The surface this binder covers is a mixed patch on one face of a small domain: neighbouring strands give it a greasy middle, and loops and a helix bring polar and positively charged groups to its rim. The domain is the S1 motif domain of exoribonuclease 2 from Xenorhabdus bovienii, and the S1 motif is a well-known RNA-binding fold. The binder is a nanobody, a single antibody domain that grips mainly with three loops, CDR1 to CDR3. Nothing here is measured: the structures are computed, and the effect of each sequence change is inferred from how a structure-predicting model rates the interface.

Target: DKTFSAEIVDITRGGLRIRLVDNGAIAFVPGSFLHAVRDELQCSQETGSVLIKGEAVHRLNDIINVRIEEVRMETRNIVARPV

Starting nanobody: EVQLVESGGGLVQTGGSLRLSCTASGSLSNFFDMGWYRQVPGTQYELVAGISNKLKTKYEDSVKGRFTISRDNAKNTLYLQMNSLKPEDTGMYYCAGEYVAIMDESWGQGTQVTVSS

Residues are numbered sequentially along each chain as shown, not by an antibody scheme. On the target, F28, P30, N77 and V79 form much of the greasy middle, while R13, R17, R38 and R72 supply positive charge. In the starting model, the binder's CDR3 does most of the work. Its E98 hydrogen-bonds to the target's S32, V100 rests against N77 and V79, M103 covers R17, I26, A27 and F28, D104 bonds to T12 and G14, and E105 forms salt bridges with R13 and R38. CDR1 adds S29, F32 and D33 along the edge near the target's R72, F33 and S32. The starting nanobody is the first running best.

Q: The first candidate carries S29->Y in CDR1. The binder's S29 uses its backbone, not its side chain, to hydrogen-bond to the target's R72. What does a large aromatic side chain do here?

A: The candidate comes out far behind the running best in the prediction, so S29 stays. The model no longer settles on a trustworthy placement, which leaves no new contacts to read. Crowding by the much bigger side chain is a possible reason.

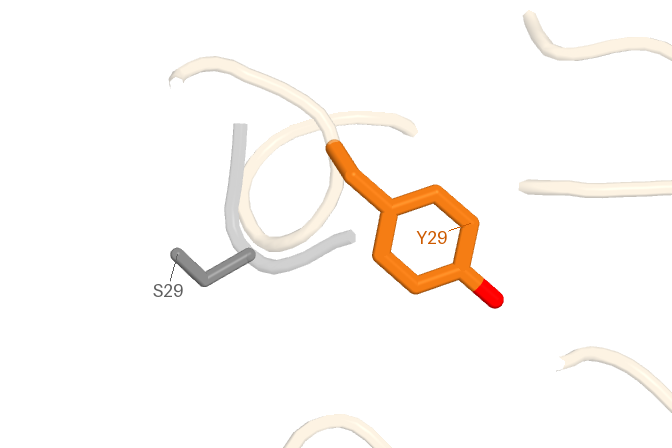
S29->Y, with the old side chain in gray and the new one in orange, laid onto the earlier design's pose; no target residue, which would be blue, is close enough to be drawn. The close-ups each come from a single predicted structure, whose polar contacts are dashed; some don't hold up in repeat predictions, and the text doesn't count them.

Q: Two mutations arrive together: N30->G in CDR1 and D104->L in CDR3. The binder's N30 makes only marginal contact with the target's R72. D104 is busier, hydrogen-bonding to T12 and to the backbone of G14 while also lying against T12. How does the pair fare?

A: It ranks far lower than the running best, and neither mutation is kept. No reliable docking emerges, so the new side chains cannot be assigned contacts. Leucine cannot replace the hydrogen bonds of D104, a likely handicap, but this candidate alone cannot divide the blame.

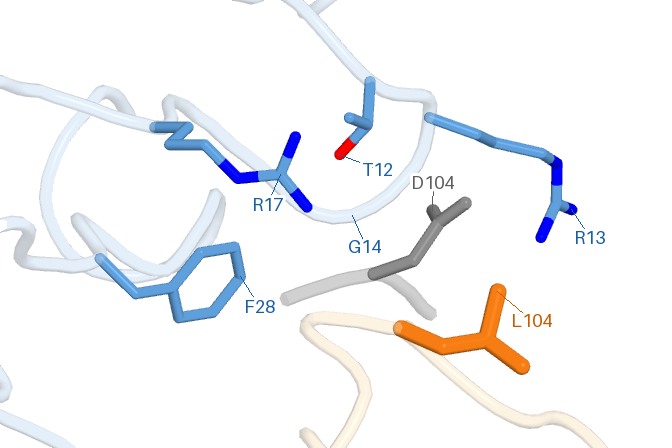
D104->L, shown with the target's T12, R13, G14, R17 and F28.

Q: Now D104->L stands alone, with N30 left in place. The aspartate still has its hydrogen bonds to the target's T12 and G14 backbone to lose. Is the result any different?

A: No: this candidate also falls far behind the running best in the prediction, and D104 remains. Again the complex has no dependable modelled arrangement. The leucine is therefore enough by itself for a large predicted loss, probably because a greasy side chain cannot do the polar work of an acid. What N30->G contributes stays unknown.

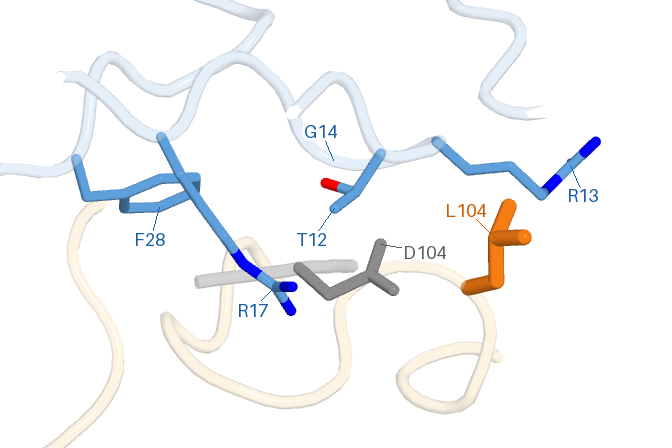
D104->L as a single mutation, laid onto the earlier design's pose, with the target's T12, R13, G14, R17 and F28.

Q: The next mutation is D33->F in CDR1. The binder's D33 hydrogen-bonds to the target's S32. What follows when that acid becomes an aromatic ring?

A: The candidate comes out ahead in the prediction, a plain gain, and becomes the running best. The binder's new F33 packs against the target's S32 instead of hydrogen-bonding to it. Elsewhere, L47 gains a backbone hydrogen bond to D39, and E98 now bonds to the backbone of G31 and packs against S32. Two contacts go: F32 with E69, and V100 with V79. The larger nonpolar surface of phenylalanine probably helps more than the lost hydrogen bond hurts.

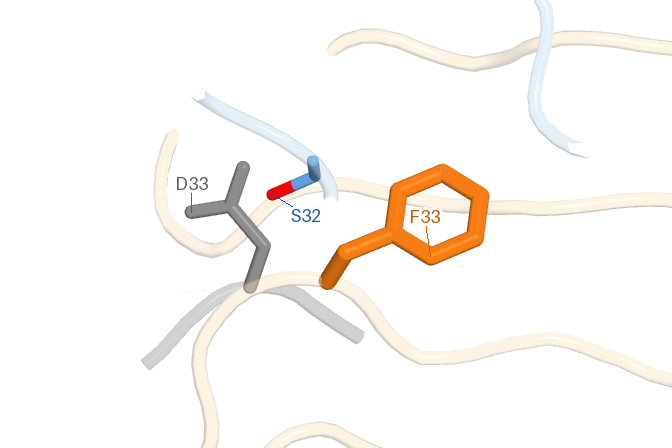
D33->F beside the target's S32.

Q: With F33 in place, E98->M alters CDR3. The binder's E98 packs on the target's F28, P30 and S32, and hydrogen-bonds to the S32 side chain and to the backbones of G31 and S32. Can methionine, of similar length but uncharged, stand in?

A: Not in this model: the candidate ranks far below the running best, and E98 is retained. The predicted complex loses its definition, so no replacement contacts can be named. Methionine can offer greasy contact but not the hydrogen bonds of a carboxylate, which is the likely reason.

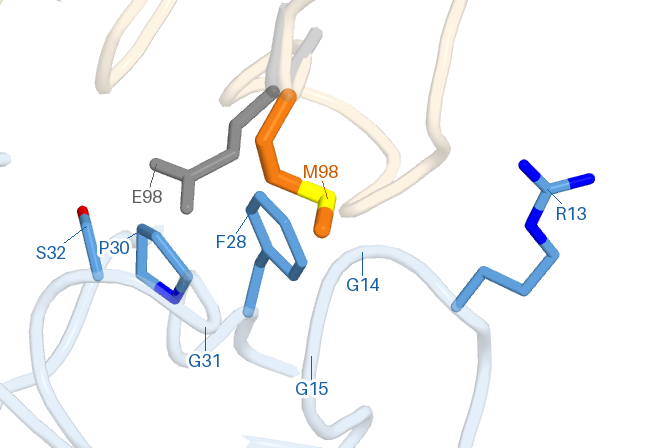
E98->M, laid onto the earlier design's pose, with the target's R13, G14, G15, F28, P30, G31 and S32.

Q: E105->V comes next, also in CDR3. The binder's E105 lies against the target's R13 and G14 and forms salt bridges with R13 and R38. What remains with a short, greasy side chain?

A: Little remains, and the candidate comes out far behind the running best in the prediction. E105 stays. This time the pose is readable: V105 touches only G14, and both salt bridges are gone, although V100 picks up packing on V79. Losing a negative charge that faces two arginines is the probable cause.

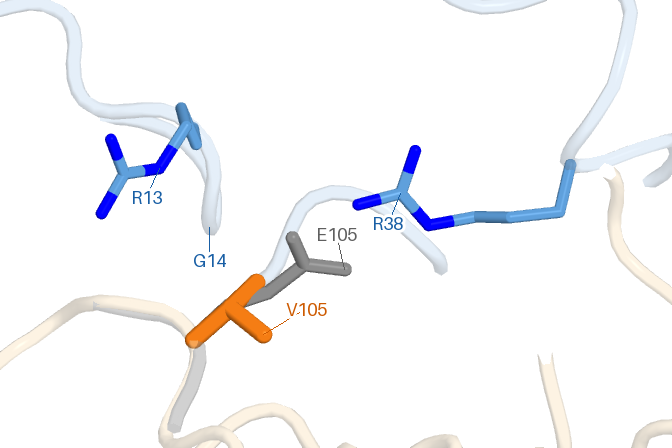
E105->V with the target's R13, G14 and R38.

Q: Two arginines enter at once, through N30->R and M103->R. In the running best, the binder's N30 hydrogen-bonds to the target's R72. M103 makes backbone hydrogen bonds to T12 and R17, and its side chain covers R17, I26, A27 and F28. What do two positive charges do?

A: The candidate ranks far lower than the running best, and both mutations are dropped. The model gives no firm placement from which to read contacts. Both new arginines would sit near arginines of the target, so repulsion between like charges may contribute. The pair does not show which mutation matters more.

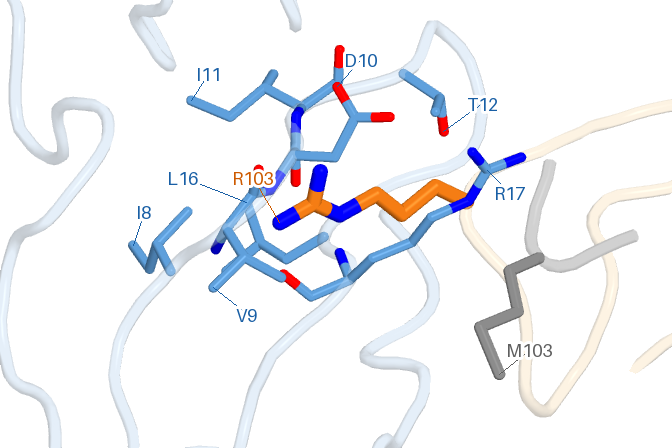
M103->R, laid onto the earlier design's pose, with the target's I8, V9, D10, I11, T12, L16 and R17.

Q: S29->T is a much smaller step than the tyrosine seen earlier, keeping the hydroxyl and adding one methyl group. The binder's S29 still makes its backbone hydrogen bond to the target's R72. Is threonine tolerated?

A: The prediction says no, by a wide margin: the candidate falls far behind, and S29 stays in the running best. No settled interface is modelled. Threonine, like tyrosine, is bigger than serine, but one methyl group is a thin explanation for so large a drop, and the contacts do not supply a better one.

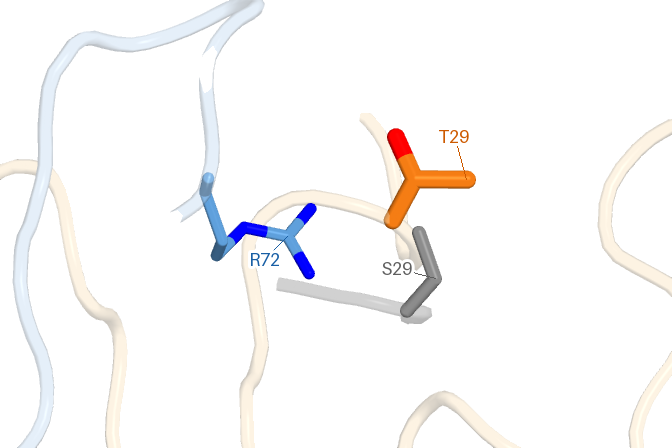
S29->T near the target's R72.

Q: Y99->D and E105->D now come as a pair. The binder's Y99 only grazes the target's F28, whereas E105 packs on R13 and G14 and holds salt bridges with R13 and R38. What does swapping in two aspartates do?

A: This candidate comes out ahead in the prediction, and both mutations are carried forward. D105 keeps the packing and both salt bridges, as expected of another acid, while D99 stays at the fringe of F28. V100 gains packing on V79, and F32 loses its contact with P30. The contacts do not say which mutation brings the gain.

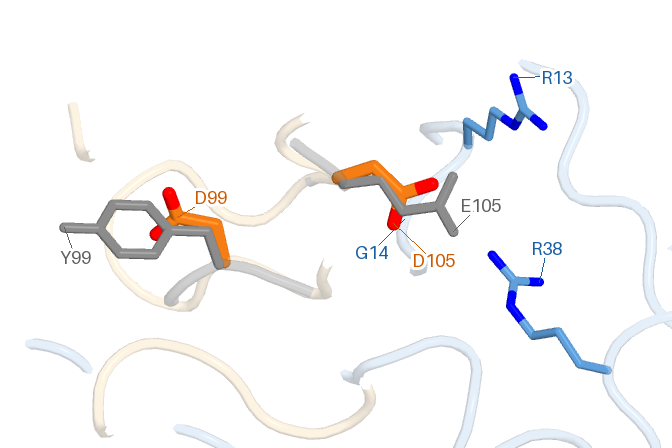
E105->D and Y99->D, with the target's R13, G14 and R38.

Q: What becomes of F33->L combined with D104->I? The binder's F33 packs on the target's S32, and D104 keeps its hydrogen bonds to T12 and the G14 backbone.

A: The pair ranks far below the running best, which keeps F33 and D104. No well-defined complex is predicted. Isoleucine, like leucine at the same position, lacks the polar groups to replace D104, so that change probably weighs heavily. Whether F33->L does harm of its own is not resolved.

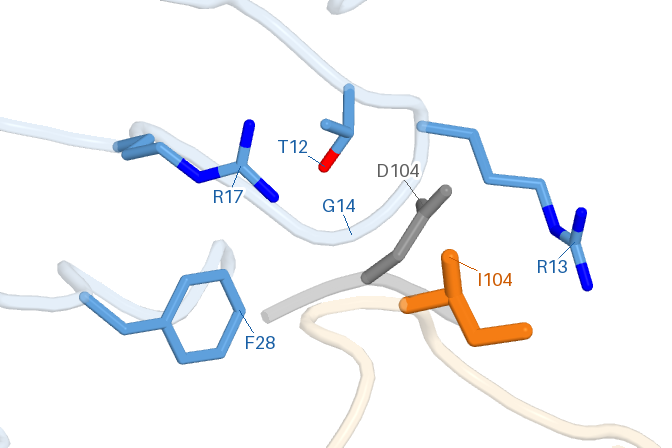
D104->I with the target's T12, R13, G14, R17 and F28.

Q: D105->E returns glutamate to position 105 while leaving D99 alone. The binder's D105 packs on the target's R13 and G14 and forms salt bridges with R13 and R38. Does one extra carbon in the side chain matter?

A: It does, according to the model: the candidate ranks higher, and E105 joins D99 in the new running best. The listed contacts of residue 105 are unchanged. Elsewhere, F32 gains packing on E70 and M103 loses A27. Glutamate's longer reach may suit the two arginines better, though the contacts themselves do not show it.

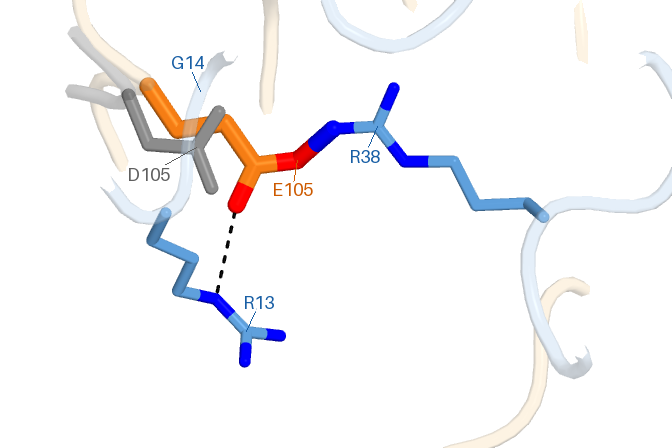
D105->E with the target's R13, G14 and R38.

Q: The same one-carbon extension now occurs next door, as D104->E. The binder's D104 hydrogen-bonds to the target's T12 and to the backbone of G14, and packs on T12. Does keeping the charge suffice?

A: Charge alone is not enough here: the candidate comes out far behind in the prediction, and D104 stays. E104 still packs on T12, but both kinds of hydrogen bond are gone. N53 gains a hydrogen bond to E70, and V100 gains F28 and R72; against that, F32 loses E70, V100 loses N77, and L47 loses its backbone bond to D39. The longer acid probably fits this spot poorly.

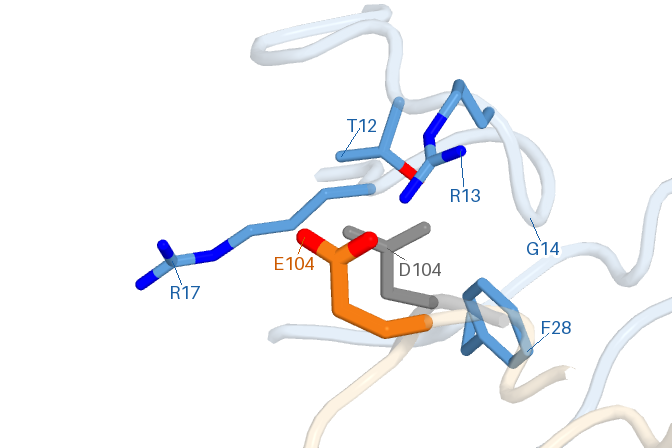
D104->E with the target's T12, R13, G14, R17 and F28.

Q: Two glutamines come in together, F33->Q and V100->Q. The binder's F33 packs on the target's S32, and V100 on N77 and V79. How does polar amide chemistry fare at both places?

A: Poorly, in the prediction: the candidate ranks far lower, and the running best is unchanged. Q33 still packs on S32, and Q100 touches R72 and V79. M103 regains A27, but F32 loses E70, L47 loses its backbone bond to D39, and E98 loses a salt bridge with R38. Less greasy surface is a likely factor, with the two mutations' shares unknown.

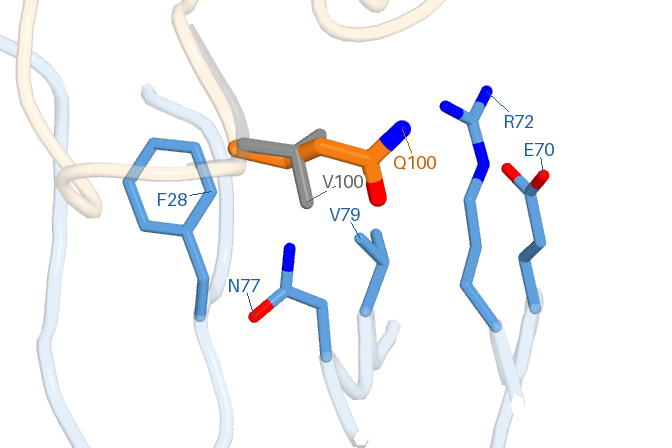
V100->Q with the target's F28, E70, R72, N77 and V79.

Q: F32->L and E105->F form the next pair. The binder's F32 packs on the target's P30, F33, E70 and V79. E105 packs on R13 and G14 and salt-bridges R13 and R38. What changes?

A: The candidate falls far behind the running best in the prediction, and neither mutation is kept. L32 retains only P30. F105 packs on R13, G14 and R38, but without a charge it has no salt bridge. M103 gains A27, and L47 loses its backbone bond to D39. The missing acid is a likely part of the loss, while leucine's share remains open.

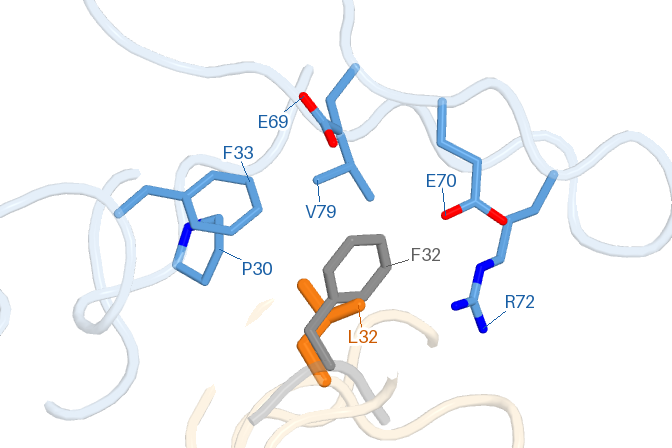
F32->L with the target's P30, F33, E69, E70, R72 and V79.

Q: F32->I pairs with D99->Y, which restores the starting tyrosine. The binder's F32 packs on the target's P30, F33, E70 and V79, and D99 merely skirts F28. Where does this candidate land?

A: It comes out ahead in the prediction, and both mutations enter the running best. I32 packs on only P30 and F33, and Y99 remains at the edge of F28. Meanwhile N30 gains a hydrogen bond to R72, and V100 gains packing on R72. Those gains may help, but the contacts do not settle which mutation deserves credit.

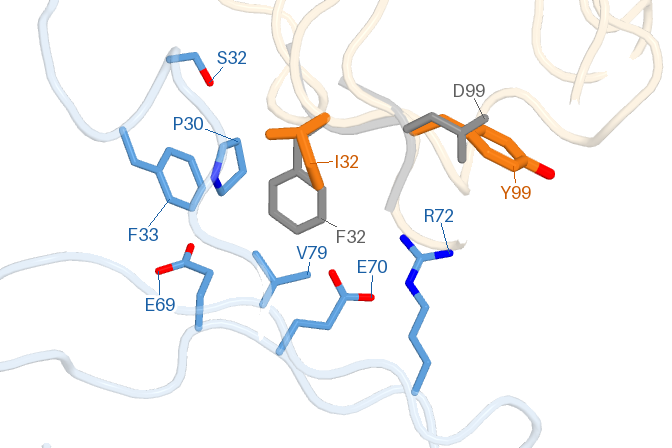
F32->I and D99->Y with the target's P30, S32, F33, E69, E70, R72 and V79.

Q: E98->D and D104->V change two acids of CDR3. The binder's E98 packs on the target's F28, P30 and S32, hydrogen-bonds to S32 and to the backbones of G31 and S32, and salt-bridges R38. D104 bonds to T12 and the G14 backbone. What is the outcome?

A: The pair ranks far below the running best, so E98 and D104 stay. The model finds no convincing docked arrangement. Valine cannot replace D104's hydrogen bonds, a probable cause; whether the shorter acid at 98 also hurts cannot be separated.

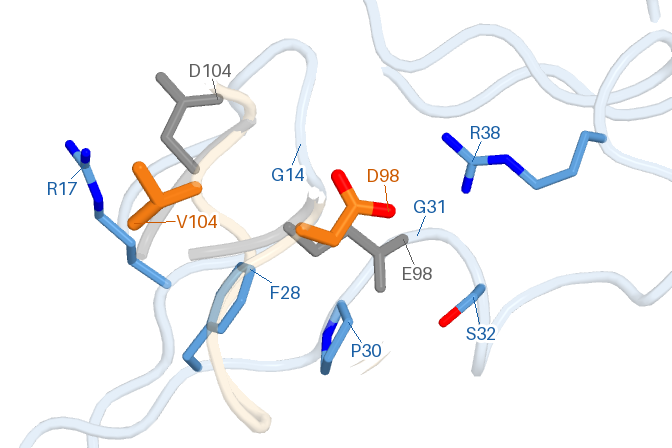
E98->D and D104->V, laid onto the earlier design's pose, with the target's G14, R17, F28, P30, G31, S32 and R38.

Q: D104->N keeps nearly the same size and shape but removes the charge. The binder's D104 has the same hydrogen bonds to the target's T12 and G14 backbone, plus packing on T12. Is the close copy good enough?

A: It is not, by the model's reckoning: the candidate comes out far behind, and D104 holds its place. No dependable interface is predicted. Since size barely changes, the lost negative charge is the likely reason.

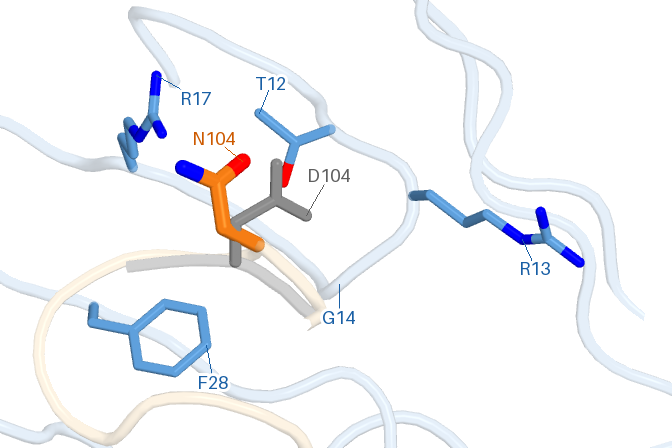
D104->N, laid onto the earlier design's pose, with the target's T12, R13, G14, R17 and F28.

Q: S29->K and M103->R add two positive charges. The binder's S29 makes a backbone hydrogen bond to the target's R72. M103 makes one to R17 and packs on R17, I26 and F28. How does the model respond?

A: With a far lower rank than the running best, which remains as it is. The placement is too uncertain to give new contacts. Positive charge near the target's R72 and R17 is a plausible problem, but the mutations cannot be judged separately.

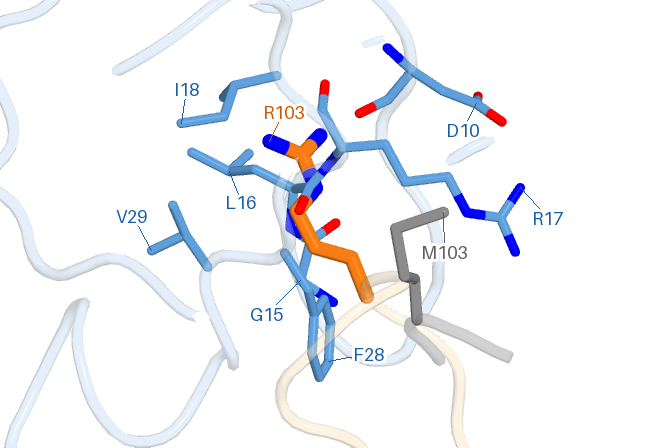
M103->R, laid onto the earlier design's pose, with the target's D10, G15, L16, R17, I18, F28 and V29.

Q: M103->W leaves the position greasy but makes it much bulkier. The binder's M103 has its backbone hydrogen bond to the target's R17 and packs on R17, I26 and F28. Does a large aromatic ring serve as well?

A: The candidate comes out far behind in the prediction, and M103 is kept. The model offers no firm pose. Tryptophan's size and rigidity are the likely obstacle, since greasy character is not lost.

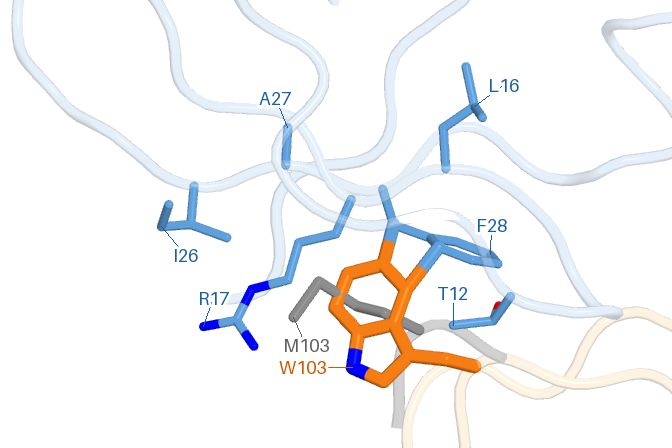
M103->W with the target's T12, L16, R17, I26, A27 and F28.

The overall best is therefore the candidate that brought in F32->I and D99->Y. It differs from the starting nanobody at just two positions, I32 and F33, because 99 and 105 are back to their original residues. It ranks far higher than the start in the prediction, with a confidently modelled interface; whether it binds in reality is unknown.

Final nanobody: EVQLVESGGGLVQTGGSLRLSCTASGSLSNFIFMGWYRQVPGTQYELVAGISNKLKTKYEDSVKGRFTISRDNAKNTLYLQMNSLKPEDTGMYYCAGEYVAIMDESWGQGTQVTVSS

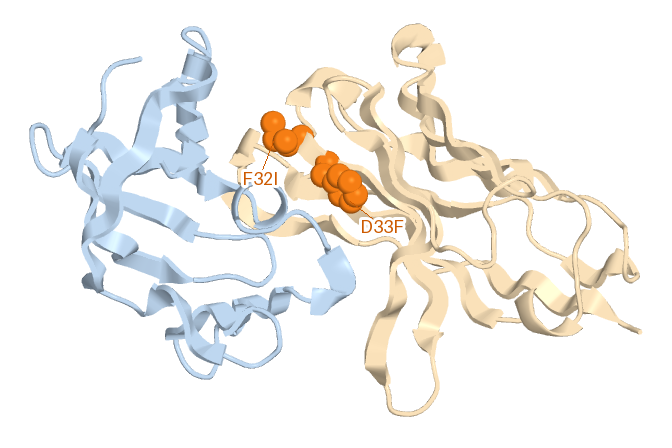
The whole final complex, with the target in pale blue, the binder in pale orange, and the side chains that differ from the start as orange spheres.

What does this target want from a binder? Above all, the predictions favor well-placed acids in CDR3. Position 104 wants aspartate itself: leucine, glutamate and asparagine each fail alone, so both charge and length seem to count. Position 105 wants an acid for the target's R13 and R38. Valine there ranks far lower, and glutamate ranks above aspartate in the one direct comparison. At 98, glutamate serves S32, G31 and R38, and methionine is a poor substitute; aspartate is untested alone.

Between these acids, 103 favors methionine's slim, flexible, greasy side chain over R17, I26 and F28. Tryptophan fails alone, and arginine fails in both pairs that contain it. Valine at 100 covers N77 and V79, though glutamine there was seen only in a pair.

In CDR1, serine at 29 is best left alone, even though its listed contact comes from the backbone. Phenylalanine at 33 beats aspartate by itself, while leucine and glutamine there appear only in losing pairs. Isoleucine at 32 belongs to a winning pair, so its own value is likely but unproven. The things to avoid are uncharged replacements for the key acids, extra bulk at 29 or 103 and, more tentatively, new positive charge facing the target's arginines.